# Fitting a nanobody to a YggU-like protein

This site on a YggU-like protein from Sordariomycetes posed a problem of mixed chemistry: hydrophobic side chains lay among lysines, acids and amides, so a binder had to cover the former without stranding the latter. Structures and binding outcomes alike were computed, not measured.

Target sequence: MSARALWYVAATKKSAKNILYMHCNVKPGASKNREGITSVNDEAVEICVAAQAREGEANKAVIRVLSEVLDLPKSDLQITQGLKSRNKTVAAVGSWVNSGEEECLKRARECLDKAMENS

Starting nanobody: DVQLVESGGGLVQPGGSLRLSCAASGFTFSINTIGWFRQAPGKEREFIGAINLRIDLPFYAVSEKGRFTISRDNSKNTLYLQMNSLRPEDTAVYYCAAGDDQIYDPDDYYYWGQGTLVTVSS

The predicted pose of the binder on its target:
Amino acid sequence: MSARALWYVAATKKSAKNILYMHCNVKPGASKNREGITSVNDEAVEICVAAQAREGEANKAVIRVLSEVLDLPKSDLQITQGLKSRNKTVAAVGSWVNSGEEECLKRARECLDKAMENS
Amino acid sequence: DVQLVESGGGLVQPGGSLRLSCAASGFTFSINTIGWFRQAPGKEREFIGAINLRIDLPFYAVSEKGRFTISRDNSKNTLYLQMNSLRPEDTAVYYCAAGDDQIYDPDDYYYWGQGTLVTVSS
């Protein structure tokens, strides 16, 4: 089975929210002004953060970076897997995530690509 | 004021199951996460799992490997921890906690319940 960088799960009777998921590979220890998206490939979003070995700070930095890049509030983002790993799964809800699967994935990819170009 | 009251602890045999409840009240707009920790005698508090109240999706410490399930009853503001296949090493005081968006660091949880004791022994 192969991983995907981005995928979408539609709301159901049991889960009232549409969810965008992102696989992220996180490189800690960057300078503060170099935090951001470094690449997006088929299997992961590559992210550099300034936080060091303390895992809680790296997690906060990942959420901060994604919030800015995706134009979503931090409260709509949550790391769901990989809390203590450089390989993390992040869930996003709300706002344009509710625009349907195709539009959500398109916009997410566009935001990530734009952030990578501006770094 | 945020108040968290755990219940459901007790004595259970190895291999058994137990469901803990956390009755939560007084939530403010700044509380985004509610979760479960445990502390065995002589050990540090250990993160079990939590739910982000906006996403409504639970997440877990890797070590639990599917034995524990977090769920929420929206009509009662109650968080549950279903514990299956219990082992003696699960013996601990179990705490409900609430806090910010951050995920397993106790420093990101501002409100704590009093705890409920779970004892797993034959």

Numbering is sequential along each chain, and residues belong to the binder unless marked as the target's. Initially, CDR2 lay across the target strand bearing Q78 and T80, while CDR3 reached target E55, K60, L83 and K84.

## Step 1

The mutation was D to E at position 101, where the CDR3 aspartate grazed target K74 and S75. With it applied, predicted binding stayed about flat, and it was not kept. The longer acid merely brushed target K74.

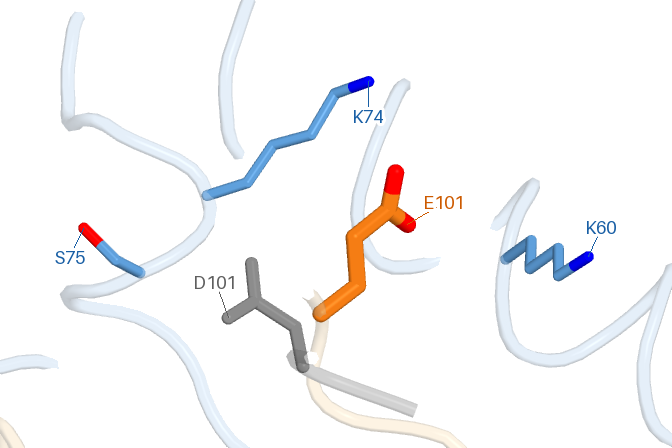
D to E at position 101, with the old side chain gray, the new orange, and target K60, K74 and S75 blue. In every panel, a dashed line is a polar contact in that particular model; the discussion ignores those that don't recur across predictions.

## Step 2

R to T at position 54 replaced a CDR2 arginine that hydrogen-bonded to target S75 and salt-bridged target D76. The modelled interaction was essentially unaffected, and arginine stayed. Threonine lost both links but retained packing on target S75 and a backbone hydrogen bond to target K17, suggesting the bridge contributed little here.

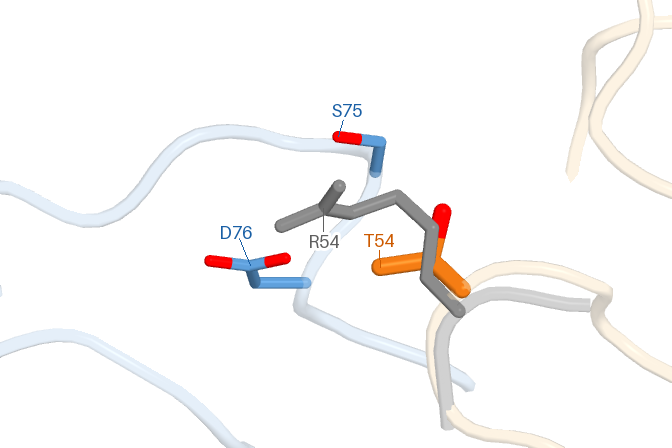
R to T at position 54, beside target S75 and D76.

## Step 3

CDR3 received Q to W at position 102 and Y to V at position 104. Q102 had grazed target N59, while Y104 engaged target E55, G56, L83 and K84. The pair amounted to a predicted downgrade and was dropped. No reliable pose emerged, so either added bulk or the lost ring could have been responsible.

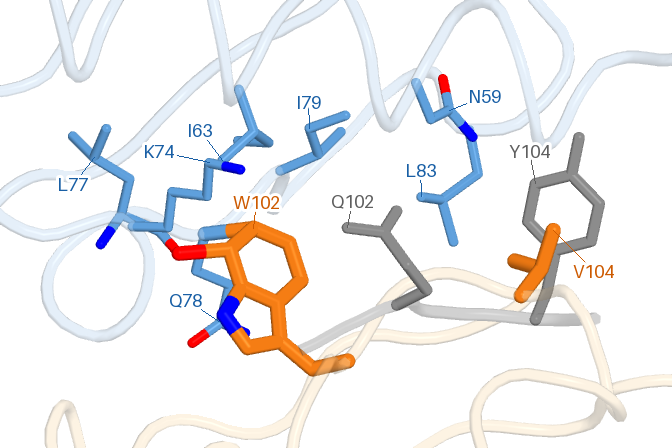
Q to W at position 102 and Y to V at position 104, amid target N59, I63, K74, Q78 and L83.

## Step 4

I to L at position 31 changed a CDR1 residue lacking steady target contact. The variant was expected to bind more tightly and became the working design. Leucine also stayed clear of the target. Y104 gained a hydrogen bond to target E55's backbone and D108 lost its bridge to target K60, suggesting an indirect effect.

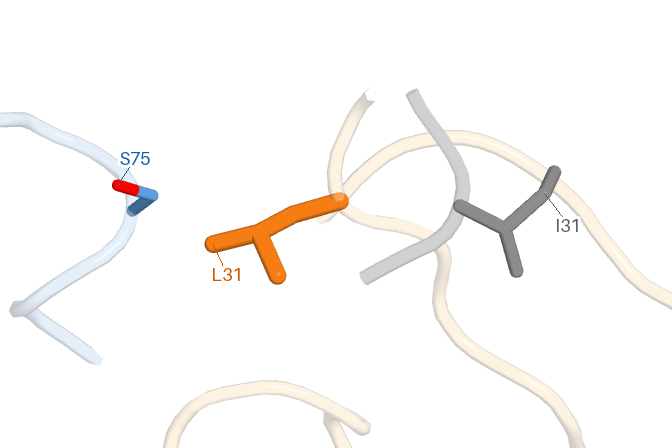
I to L at position 31, with target S75.

## Step 5

P to Y at position 106 and Y to D at position 110 altered CDR3 residues without lasting target contacts. With both applied, predicted binding went down, and they were discarded. Neither newcomer engaged the target, but the pose shifted, costing hydrogen bonds to the backbones of target I79 and E55, which may explain the decline.

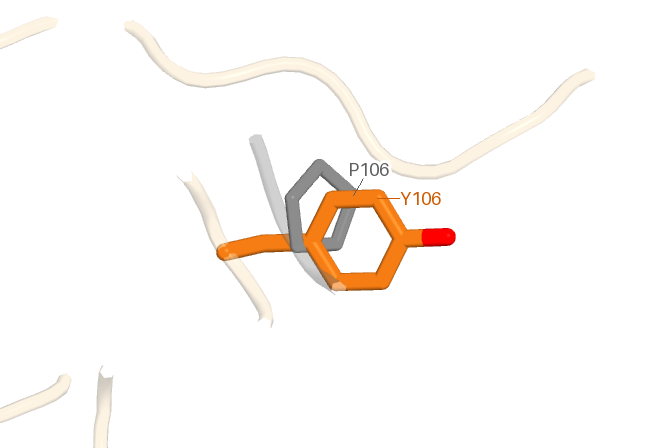
P to Y at position 106, with no target residue close enough to draw.

## Step 6

P to T at position 58, in CDR2, accompanied P to Y at position 106. Neither proline had steadily touched the target. The computed interaction benefited, and both mutations were carried forward. The new residues made no steady contact either, but in a shifted pose R54 and Q102 hydrogen-bonded to the backbones of target S75 and K74, respectively, and Y104 met target I63. Removing prolines may have let the loops resettle.

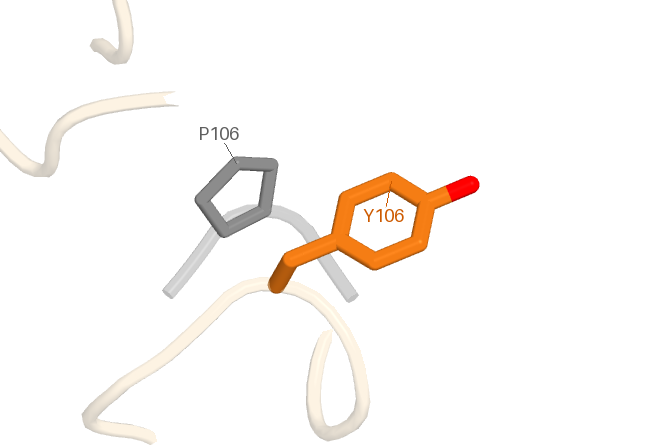
P to Y at position 106, with no target residue in drawing range.

## Step 7

T to Y at position 33 enlarged a CDR1 residue with no consistent target contact. This was a large predicted downgrade and was rejected. The complex could not be modelled confidently, perhaps because the ring lacked room.

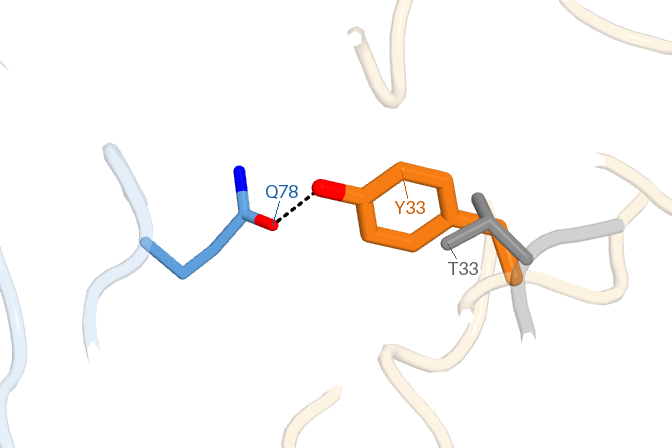
T to Y at position 33, near target Q78.

## Step 8

R to H at position 54 came with Y to D at position 104. R54 had held target S75 and D76, and Y104 had rested against target N59, K60 and I63. Weaker binding was expected than for the working design, which stood. Histidine offered target D76 a hydrogen bond in place of the salt bridge, and aspartate left the helix for target L83. Lost aromatic packing was plausibly to blame, though it was not isolated.

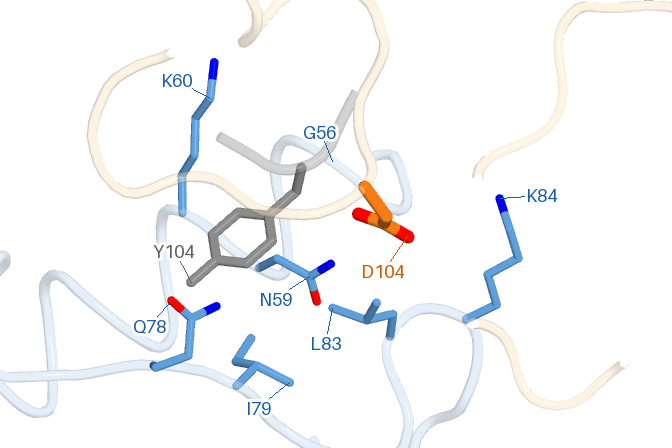
Y to D at position 104, among target G56, N59, K60, L83 and K84.

## Step 9

L to I at position 31 and T to P at position 58 restored starting residues at sites without steady contact. With these applied, predicted binding fell, so L31 and T58 stayed. Neither restored residue engaged the target, yet R54 lost its bond to target S75's backbone and Y104 left target I63. Apparently L31, T58 or both helped position the loops.

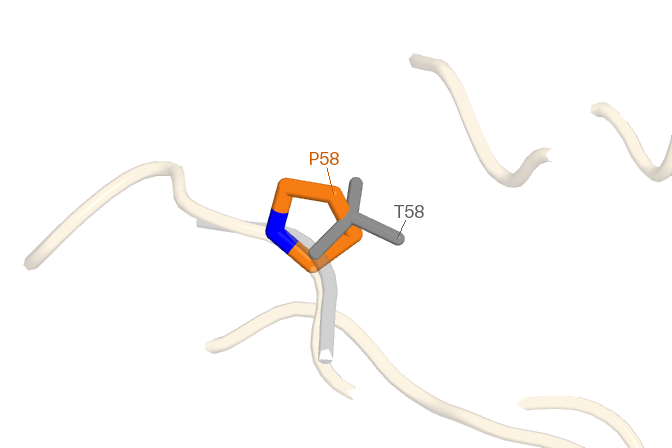
T to P at position 58, with no target residue near enough to show.

## Step 10

CDR2 took I to L at position 55 and F to P at position 59. I55 had touched target V93, and F59 had covered target Q78 and T80. The modelled interaction suffered, and neither mutation was kept. Those contacts survived and others appeared, but Q102 lost its bond to target K74's backbone. Proline may have strained the binder's backbone, though the contacts gave no clear explanation.

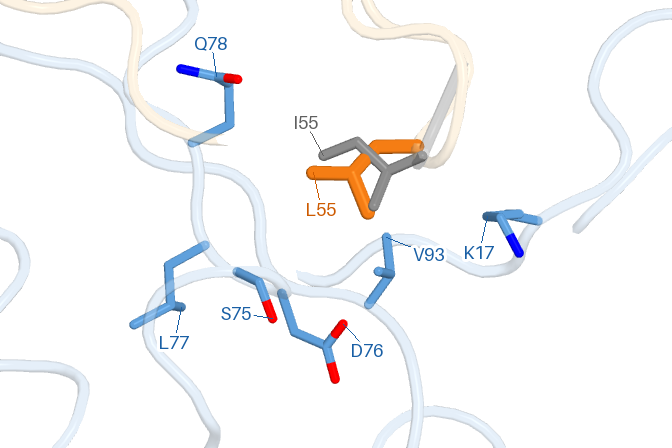
I to L at position 55, near target D76, L77, Q78 and V93.

## Step 11

D to N at position 101 was paired with Y to R at position 104. D101 had leaned on target S75, and Y104 on target N59, K60 and I63. The pair was a severe predicted downgrade and was abandoned. Asparagine made no steady contact, and arginine only skimmed target L83. Lost packing and a more positive loop facing target lysines could both have hurt.

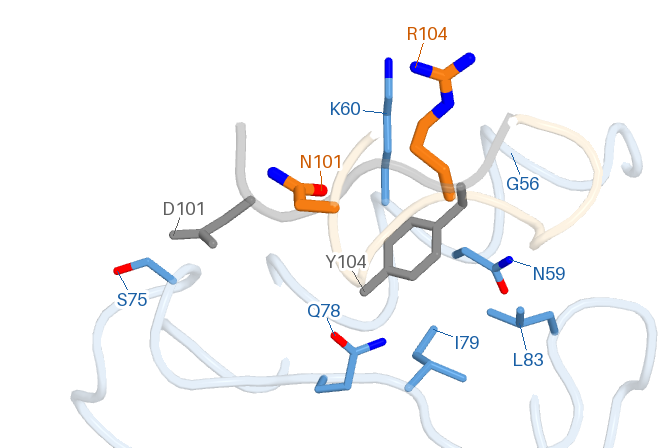
Y to R at position 104 and D to N at position 101, with target N59, K60, S75 and L83.

## Step 12

N to S at position 32 and I to M at position 34 changed CDR1 residues that made no persistent target contact. The variant was expected to bind far more tightly and became the working design. Both positions stayed off the interface, but R54 gained a hydrogen bond to target S75, D56 met target K17, and L57 regained target I19. One or both mutations may have improved the seating of neighbouring CDR2.

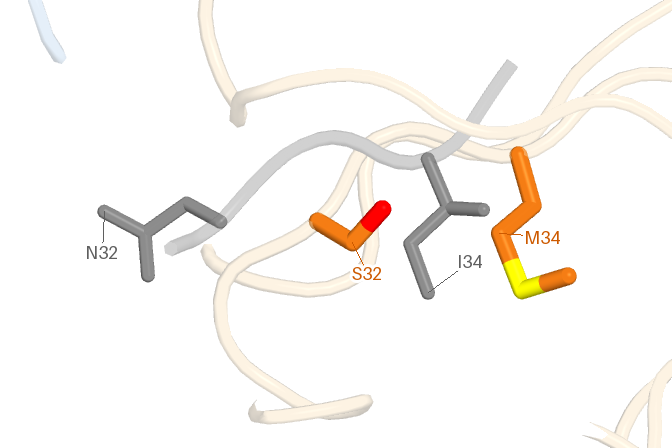
N to S at position 32 and I to M at position 34, with no target residue close enough to draw.

## Step 13

T to Y at position 33 was tried on this background, where threonine grazed target Q78. With it applied, predicted binding dropped steeply, so threonine remained. Tyrosine hydrogen-bonded to target Q78, but D56 and L57 lost their packing on target K17 and I19, and D105 its bridge to target K84. The ring probably wedged the surfaces apart.

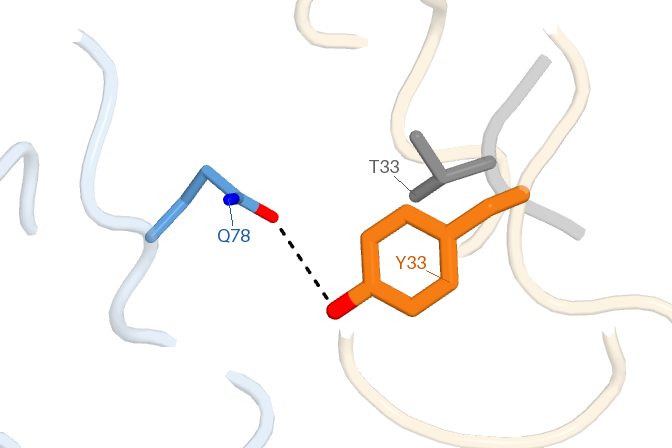
T to Y at position 33, beside target Q78.

## Step 14

G to A at position 99 added a methyl to a CDR3 residue without steady contact. The computed interaction was little affected, and glycine stayed. Alanine remained off the target. I103 gained contacts with target Q78 and L83, perhaps offsetting the loss of D105's bridge to target K84.

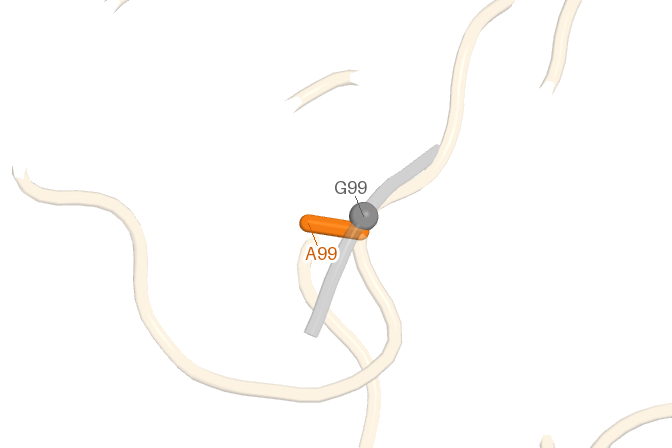
G to A at position 99, with no target residue in drawing range.

## Step 15

F to T at position 59 and D to V at position 105 removed the ring over target Q78 and T80 and the acid paired with target K84. This was a predicted downgrade and was set aside. Threonine hydrogen-bonded to target Q78 and I79, while valine only brushed target G56 and K60. N52 and R54 lost hydrogen bonds to target Q78 and S75, so the new bonds apparently failed to repay the losses.

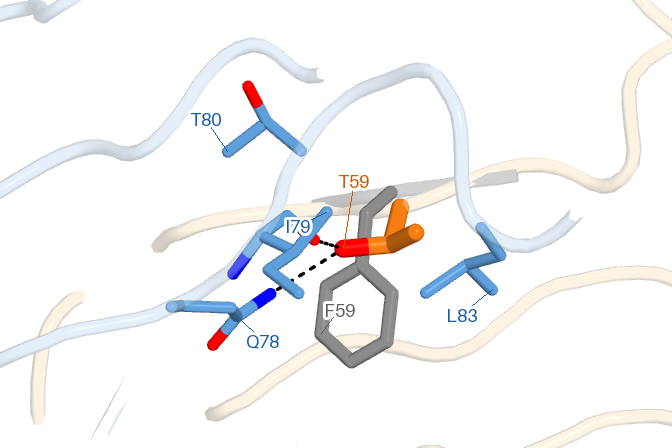
F to T at position 59, with the old binder laid onto the new pose beside target Q78, I79, T80 and L83.

## Step 16

Y to F at position 106 removed the hydroxyl from a ring now lying against target L83 and K84. The variant was expected to bind about as tightly and was not adopted. Phenylalanine packed against the same residues, suggesting the ring sufficed.

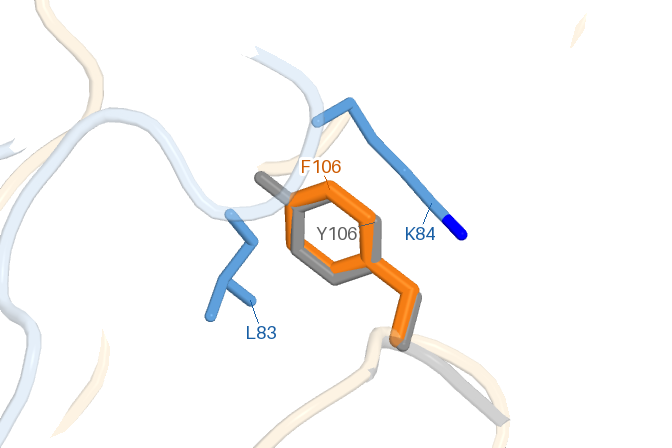
Y to F at position 106, against target L83 and K84.

## Step 17

D to E at position 101 returned, with the aspartate now skimming target S75 and Q78. With it applied, predicted binding stayed roughly level, and aspartate was retained. Glutamate touched the same residues just as lightly, and D105 lost its bridge to target K84 at no evident cost.

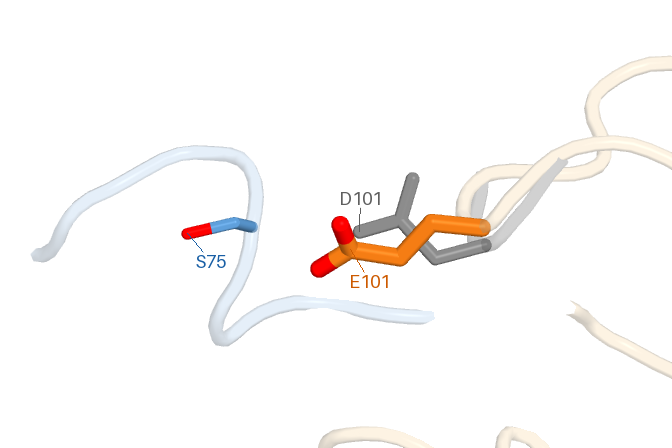
D to E at position 101, near target S75.

## What the predictions favored

The best design came from step 12 and was predicted to bind far better than the start, with a confidently modelled interface. Its new residues were L31, S32, M34, T58 and Y106.

Final sequence: DVQLVESGGGLVQPGGSLRLSCAASGFTFSLSTMGWFRQAPGKEREFIGAINLRIDLTFYAVSEKGRFTISRDNSKNTLYLQMNSLRPEDTAVYYCAAGDDQIYDYDDYYYWGQGTLVTVSS

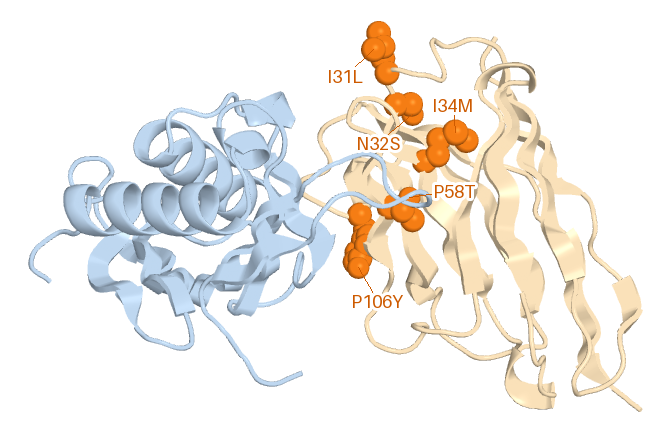
The final complex, with the target pale blue, the binder pale orange, and side chains differing from the start as orange spheres.

Every predicted gain came from positions without steady target contact when mutated, which pointed to loop positioning. In CDR2, the favored design placed polar N52 and R54 against target Q78, S75 and D76, although threonine was tolerated at 54 early on. Hydrophobic I55, L57 and F59 covered target V93, I19, Q78 and T80.

In CDR3, the predictions favored an amide at 102 bonding to the target backbone, tyrosine at 104 against the target helix, and either tyrosine or phenylalanine at 106 over target L83 and K84. Either acid served at 101, and the D105 salt bridge appeared dispensable. The predictions strongly disfavored tyrosine at 33. They also went against every variant lacking the ring at 59 or 104, though each of those carried a second mutation.